# Side-chain substitutions in a minibinder against a LemA family protein

The target is a LemA family protein from Gemmatimonadota, possibly a single domain of it.

Target sequence: MALLAASLLSGCGYSRIQELGEQAAVARSEIEVQVQRRAELVPVLVETVQRRAAVSEDVIRAVADARARLVRAVRLGDLAAIERDSGELSSVLEQLLSIAGGDMDLRTDPGFQLLRSQLEATEKEIREAGRSYNEAVRLYNDYISNFPQIVTAKVVGAERLQAFEPFQEPASPPVTDQ

Starting binder: DDRRLDLLLFLLVYQRGMPDEARRRLRRIFRKYGAREIDRAEDEIRDIFGDYFDDDDAYDEFLRNVKIIGRMFA

A model of the two together, with the target as the first chain:
């Protein structure tokens, strides 16, 4: 009885853990796509701003560096880094856009206004992808935390997944294990 | 350069809920006329995209954004 019950629980629990994990992985890939699109807009924005306004080389370099780190995080598939580097990119982009907004000719430039609008749209898409991912994560984490499948989860080494909270200010370093 | 144009055209179409075929048609128009001369494509743009819009103001905004993208890449 106990051996048969354990076998049935392991089989059903294992299959469901894999299915839910795959759903989270698909949703994670959608985050990566949307973040890459936002990162690709950045050089177009920088070129548009530099053509019309004087912006310090420090600000331009900060934006380029933040973009490069985010692109690398996406290439590596490192979701924690994507979360952190997306926040840093958004912070330096706000700085750039604030400086640009102080220049009347640039502020009213149709190309600049279009790029601002498209950046806002990419932010919305990333948040929507993040919500889909967090929903999948919730389902996965709830499943592996409940009896009896928690036993199967520990045997196969399934661990809780971390939520994705885009555009969060890096107020504290991420020192805790997820 | 072509990736940046593709990106902006994709975002313009996608944010309005248009299918990817609309993006491909818009890209063909850009290839046919060139970004510098995209203003000359206004009649063809209306023929292809006019039916996506019930509101003349929404169409005018779309057309304006197409022309803006053309100037950015001219």
């Amino acid at each position: 009885m106990a051996l048969l019950a354990a076998s049935l629980l392991s089989g059903c629990g294992y299959s469901r853990i894999q299915e839910l994990g795959e759903q989270a992985a698909v949703a994670r890939s959608e985050i990566e796509v949307q973040v890459q699109r936002r990162a690709e807009l950045v050089p177009v924005l920088v070129e548009t701003v530099q053509r019309r306004a004087a912006v310090s080389e420090d600000v331009i370099r900060a934006v380029a560096d933040a973009r490069a780190r985010l692109v690398r995080a996406v290439r590596l598939g490192d979701l924690a880094a994507i979360e952190r580097d997306s926040g840093e990119l958004s912070s330096v982009l706000e700085q750039l856009l604030s400086i640009a907004g102080g220049d009347m000719d640039l502020r009213t430039d149709p190309g600049f206004q279009l790029l601002r609008s498209q950046l806002e749209a990419t932010e919305k898409e990333i948040r929507e992808a993040g919500r889909s991912y967090n929903e999948a994560v919730r389902l996965y984490n709830d499943y592996i935390s409940n009896f009896p499948q928690i036993v199967t989860a520990k045997v196969v080494g399934a661990e809780r997944l971390q939520a994705f909270e885009p555009f969060q200010e890096p107020a504290s370093p991420p020192v805790t294990d997820q | 350069d072509d990736r940046r144009l593709d990106l902006l055209l994709f975002l313009l179409v996608y944010q309005r809920g248009m299918p990817d075929e609309a993006r491909r048609r818009l890209r063909r128009i850009f290839r046919k006329y060139g970004a510098r001369e995209i203003d000359r494509a206004e009649d063809e743009i209306r023929d292809i995209f006019g039916d996506y819009f019930d509101d003349d103001d929404a169409y005018d905004e779309f057309l304006r954004n197409v022309k803006i993208i053309g100037r950015m890449f001219a």

All structures and effects described here come from prediction, and no binding has been measured.

## The nonpolar center

Step 1 introduces Leu7→Ala/Met72→Leu into the binder. Leu7, on helix 1, lies against target Arg37, Glu40 and Leu41, and Met72, on helix 4, against target Gly111 and Leu115. The modelled interface improves greatly, and this variant becomes the template. Ala7 only grazes its neighbors, while Leu72 additionally reaches target Val44. Binder Arg3 and Leu8 gain contacts with target Glu40 and Leu41, respectively, although binder Arg4 loses its salt bridge to target Glu47 and approaches the like-charged target Arg67. Less bulk at position 7 may let the helices settle closer, but either substitution could contribute.

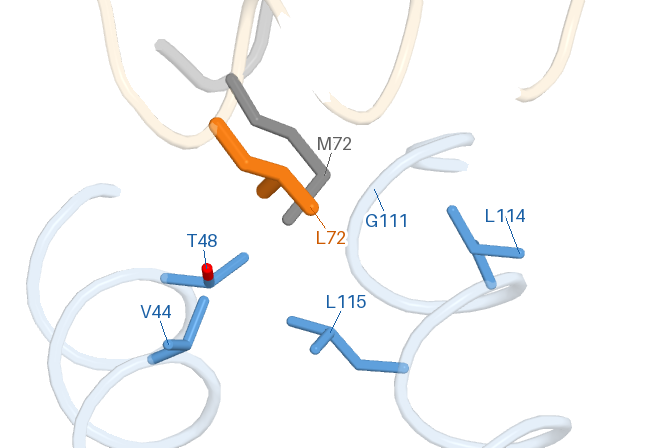
Met72→Leu near target Val44, Gly111 and Leu115, with the old side chain gray, the new one orange and target residues blue. Dashes in these pictures mark polar contacts in a single prediction; a bond that most other predictions lack is treated as absent in the text.

Step 2 tests Leu8→Asn/Phe10→Leu. Leu8 contacts target Leu41, Leu115 and Gln118, with a backbone hydrogen bond to the last, and Phe10 rests on target Arg37. The pair is predicted to be highly damaging and is dropped. No reliable binding mode emerges, perhaps because nonpolar surface shrinks at both positions.

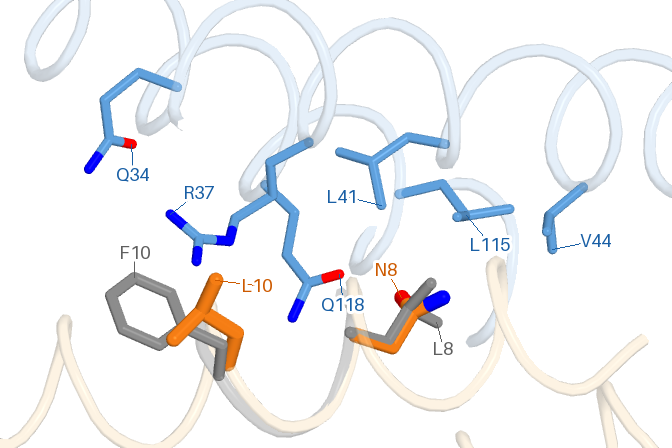
Leu8→Asn/Phe10→Leu, overlaid on the earlier pose, near target Arg37, Leu41 and Gln118.

In step 3, Leu11→Arg/Asn65→Lys replaces a leucine seated among target Arg37, Leu41, Gln118 and Thr122, and an asparagine that just brushes target Leu114. The calculation strongly disfavors the variant, so the template stands. The binder cannot be placed with confidence; a charge in the enclosed site at position 11, beside a target arginine, is a plausible cause.

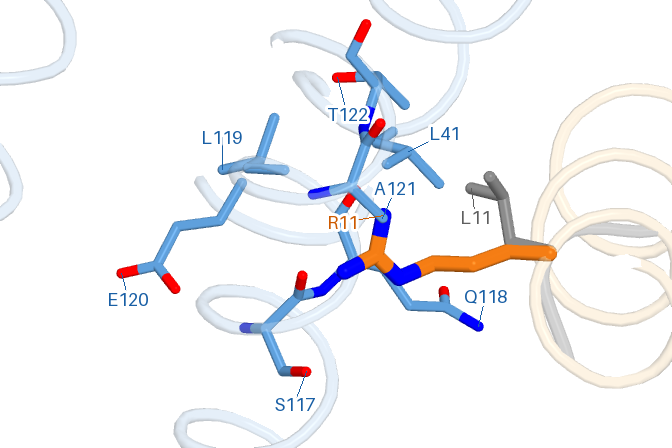
Leu11→Arg, overlaid on the earlier pose, among target Leu41, Gln118 and Thr122.

## Helix 1 along target Arg37 and Glu125

Step 4 makes Phe10→Tyr/Arg71→Glu. Phe10 leans on target Arg37, whereas Arg71 on helix 4 has no persistent partner on the target. The variant is predicted to bind better and becomes the template. Tyr10 keeps the Arg37 contact and Glu71 remains unengaged, so the contacts do not explain the gain.

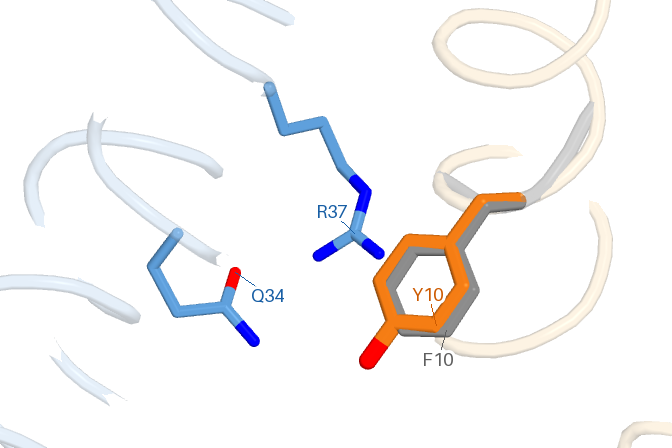
Phe10→Tyr beside target Gln34 and Arg37.

Step 5, Tyr14→Leu, alters the residue lying against target Glu125. The substitution is predicted to be tolerated, without benefit, and is not kept. Leu14 makes the same contact, and binder Gln15 gains a hydrogen bond to target Ser117. The ring at position 14 appears dispensable.

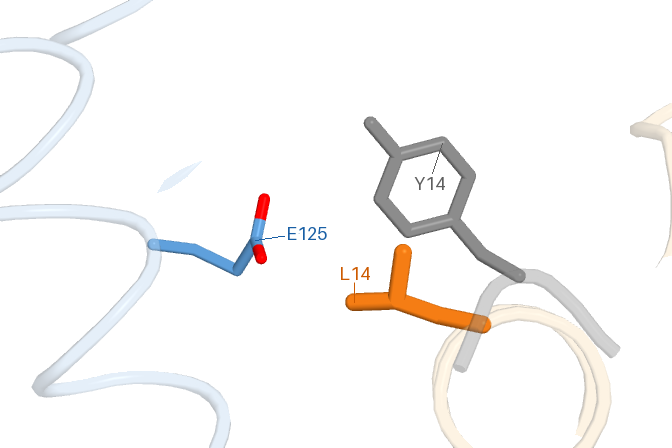
Tyr14→Leu next to target Glu125.

Step 6 combines Tyr10→Thr/Asn65→Ile, removing the ring on target Arg37 and the marginal asparagine near target Leu114. The modelled interface deteriorates sharply, and the template is retained. No dependable pose remains. Threonine may be too short to cover Arg37, although Ile65 could share the responsibility.

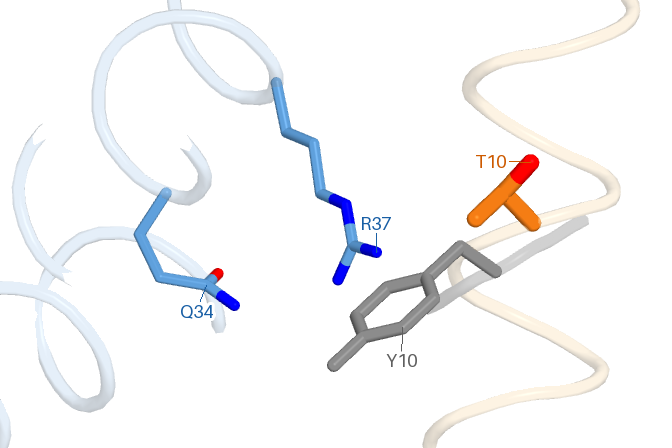
Tyr10→Thr near target Gln34 and Arg37.

Step 7 applies Arg4→Leu/Ala7→Arg. Arg4 lies over target Pro43 and Val44, and Ala7 sits lightly against target Arg37, Glu40 and Leu41. These substitutions are expected to hurt severely and are discarded. The model finds no convincing complex, possibly because Arg7 brings bulk and positive charge close to Arg37.

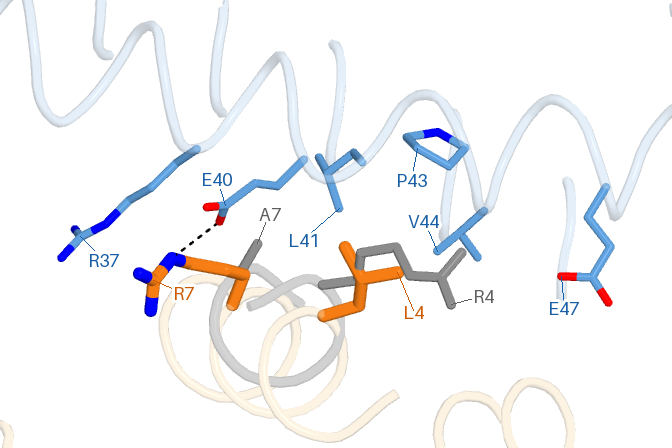
Arg4→Leu/Ala7→Arg facing target Arg37, Glu40, Pro43 and Val44.

Step 8 revisits the tyrosine against target Glu125 with Tyr14→Lys. The calculation favors it, and it enters the template. Lys14 preserves the packing and adds a salt bridge to Glu125. Binder Ala7 now rests on target Arg37, and binder Tyr10 hydrogen-bonds to target Gln34. Since leucine made no difference here, charge complementarity is the likely source of the gain.

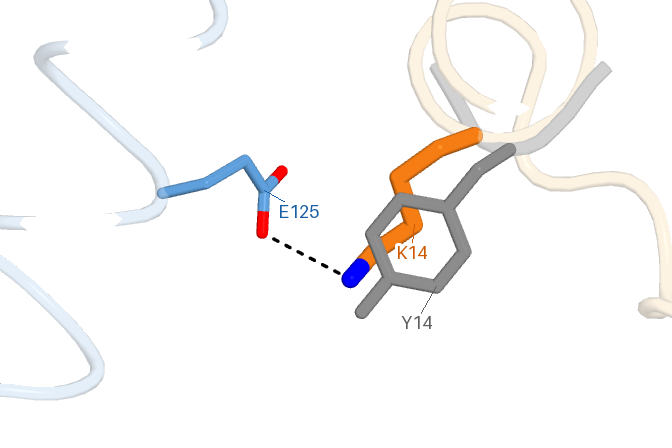
Tyr14→Lys beside target Glu125.

## Around target Leu41 and Val44

Step 9 introduces Leu8→Gln/Phe73→Glu. Leu8 touches target Leu41 and Gln118, and Phe73 on helix 4 covers target Val44. Predicted binding is essentially unchanged, and the template stays. Gln8 loses Leu41 but keeps its packing and backbone hydrogen bond with Gln118, while Glu73 scarcely reaches Val44. Binder Arg4 leaves target Pro43 and regains its salt bridge to target Glu47, which may offset the lost packing.

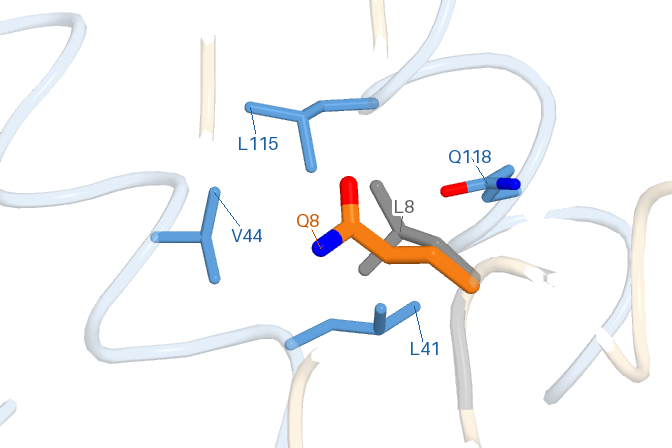
Leu8→Gln near target Leu41, Val44, Leu115 and Gln118.

In step 10, Ala7→Leu restores the original residue where alanine contacts target Arg37. The variant is predicted to bind far worse and is rejected. Leu7 again touches target Arg37, Glu40 and Leu41, but binder Tyr10 loses its hydrogen bond to target Gln34, binder Leu11 loses Arg37, and binder Leu72 loses target Val44. The larger side chain seems to prop the interface open, suggesting that Ala7 contributed to the gain in step 1.

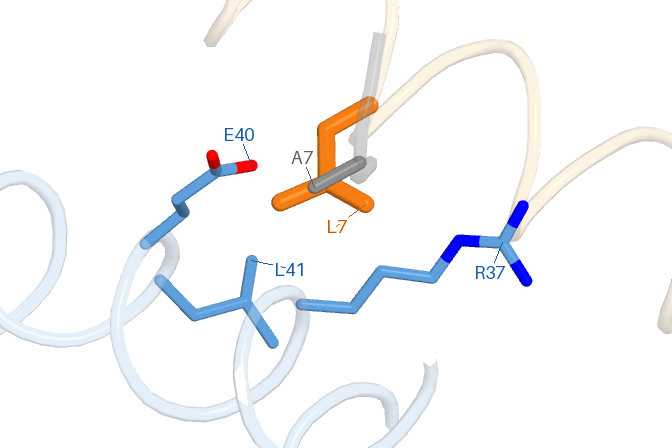
Ala7→Leu against target Arg37, Glu40 and Leu41.

Step 11 tests Arg4→Tyr/Ile68→Leu, replacing the arginine on target Pro43 and Val44 and the helix 4 isoleucine on target Pro110 and Leu114. The pair is strongly disfavored by the calculation and is set aside. The binder's position becomes uncertain. Either new shape could fit poorly, and their effects cannot be separated.

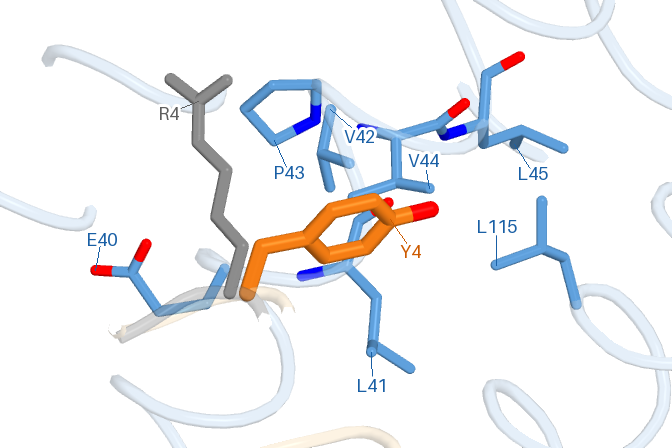
Arg4→Tyr, overlaid on the earlier pose, near target Glu40, Pro43 and Val44.

Step 12, Arg4→Leu/Lys14→Pro, changes that same arginine and the lysine paired with target Glu125. It is predicted to be very damaging, leaving the template in place. No trustworthy pose is found. Proline cannot form the salt bridge and probably distorts helix 1, though Leu4 also appeared in step 7 and may add to the loss.

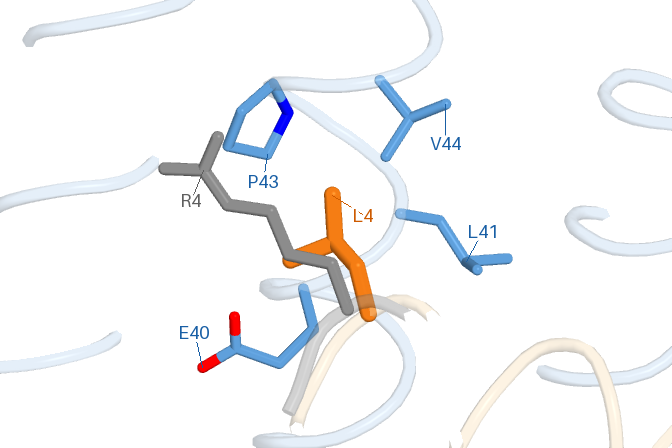
Arg4→Leu, overlaid on the earlier pose, beside target Pro43 and Val44.

Step 13 makes Ala7→Gln/Leu8→Lys at neighboring residues that contact target Arg37 and target Leu41 and Gln118, respectively. The modelled interface deteriorates drastically, and neither substitution is kept. The binder again lacks a well-defined placement. Crowding at position 7 would be consistent with step 10, and Lys8 also puts a charge near a nonpolar patch.

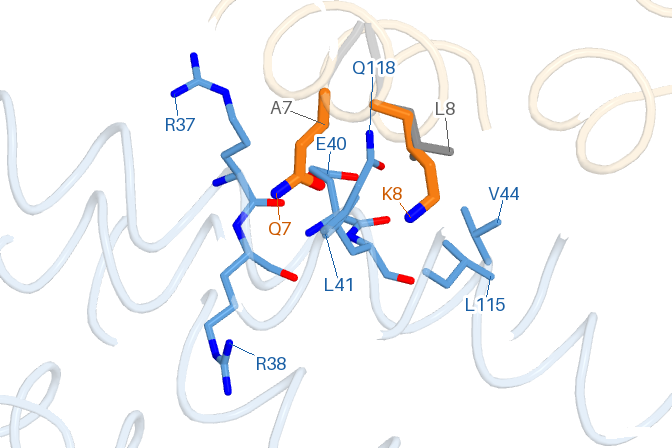
Ala7→Gln/Leu8→Lys, overlaid on the earlier pose, near target Arg37, Leu41 and Gln118.

Step 14 changes the leucine on target Leu41 and Gln118 alone, by Leu8→Ile. The calculation is indifferent, so Leu8 remains. Ile8 keeps both contacts and the backbone hydrogen bond, and also reaches target Val44. The two isomers apparently fill this site about equally well.

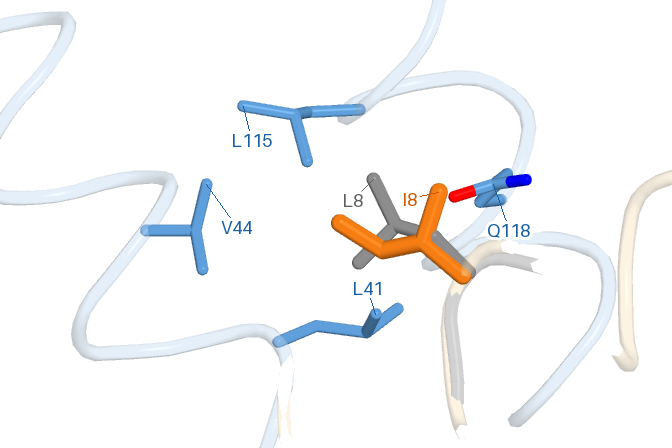
Leu8→Ile among target Leu41, Val44, Leu115 and Gln118.

## The edge at target Glu40

Step 15 is Arg3→His. Arg3 lies against target Gln36 and Glu40 and forms a salt bridge with the latter. The substitution is expected neither to help nor to hurt and is not adopted. His3 makes only a glancing contact with Glu40, which implies that this peripheral salt bridge contributes little.

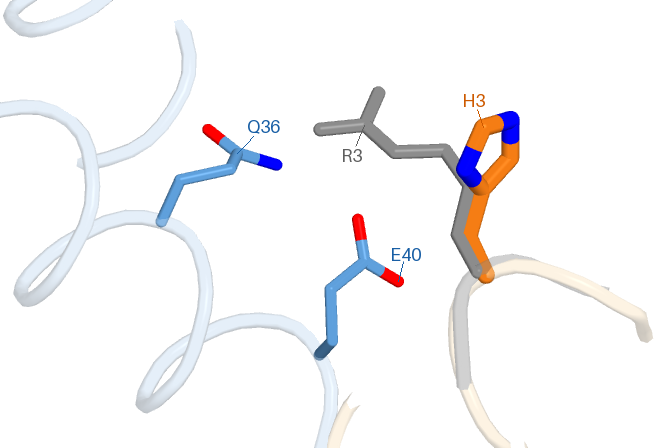
Arg3→His near target Gln36 and Glu40.

Step 16 pairs Arg3→Met/Tyr10→Ile, replacing that arginine and the tyrosine that engages target Gln34 and Arg37. The variant is predicted to bind worse, and the template holds. Met3 touches Glu40 without a salt bridge, and Ile10 touches Arg37 without bonding to Gln34. Binder Ala7 loses Arg37, while binder Lys14 moves close to that residue's like charge. Given step 15, losing the tyrosine is the likelier cause.

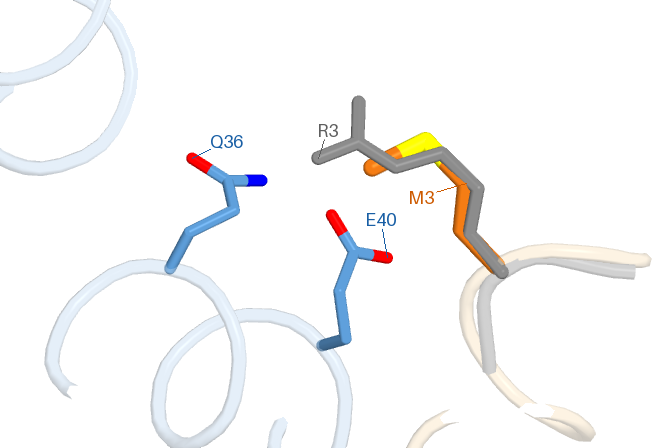
Arg3→Met beside target Gln36 and Glu40.

Step 17 applies Arg3→Tyr/Leu72→Val to the arginine on target Gln36 and Glu40 and the leucine spanning target Val44, Gly111 and Leu115. The pair is expected to hurt greatly and is not carried forward. Tyr3 retains only packing on Glu40, and Val72 reaches only Gly111. Binder Leu8 stops packing against target Gln118, and binder Phe73 leaves Val44. Valine is probably too short to fill the site, although Tyr3 is not tested alone.

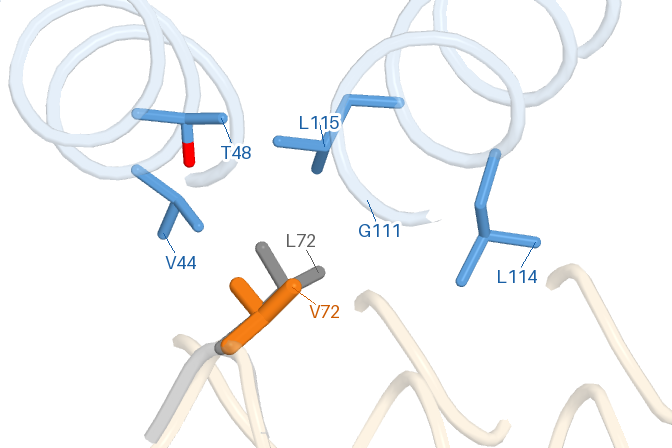
Leu72→Val near target Val44, Gly111 and Leu115.

## The assembled interface

The best design is the template from step 8, carrying Leu7→Ala/Phe10→Tyr/Tyr14→Lys/Arg71→Glu/Met72→Leu. Its interface is modelled with confidence, and it is predicted to bind far better than the starting binder.

Best design: DDRRLDALLYLLVKQRGMPDEARRRLRRIFRKYGAREIDRAEDEIRDIFGDYFDDDDAYDEFLRNVKIIGELFA

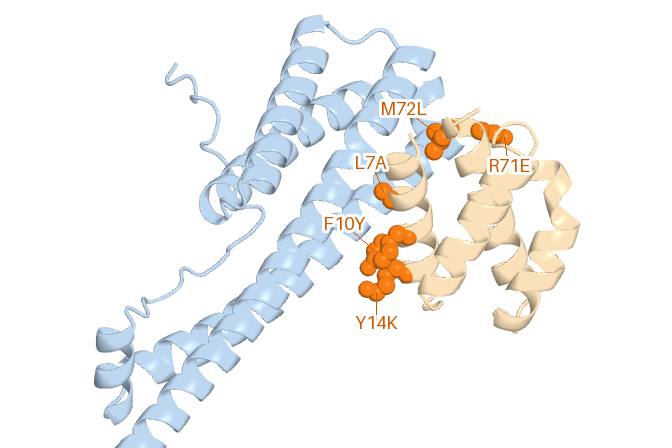
The whole final complex, with the target pale blue, the binder pale orange and side chains that differ from the start as orange spheres.

## What the target wants from a binder

The predictions favor two binder helices laid across the target's helical surface. On helix 1, the clearest preferences are a small residue at position 7, facing target Arg37, and a lysine at position 14 to pair with target Glu125. Paired substitutions also point to an aromatic ring at position 10, with tyrosine able to reach target Gln34, and to keeping Leu11 against target Leu41. On helix 4, they suggest a nonpolar side chain at position 72 long enough to span target Val44 and Leu115, while Ile68 and Ile69 cover target Leu114.

There is latitude elsewhere: position 3 accepts histidine, and position 8 accepts isoleucine, or glutamine in combination with Glu73. The calculations argue most directly against bulk at position 7. Charge at position 11, proline at 14, valine at 72 and replacements of Arg4, Asn65 or Ile68 also warrant caution, although each is disfavored only alongside a second substitution.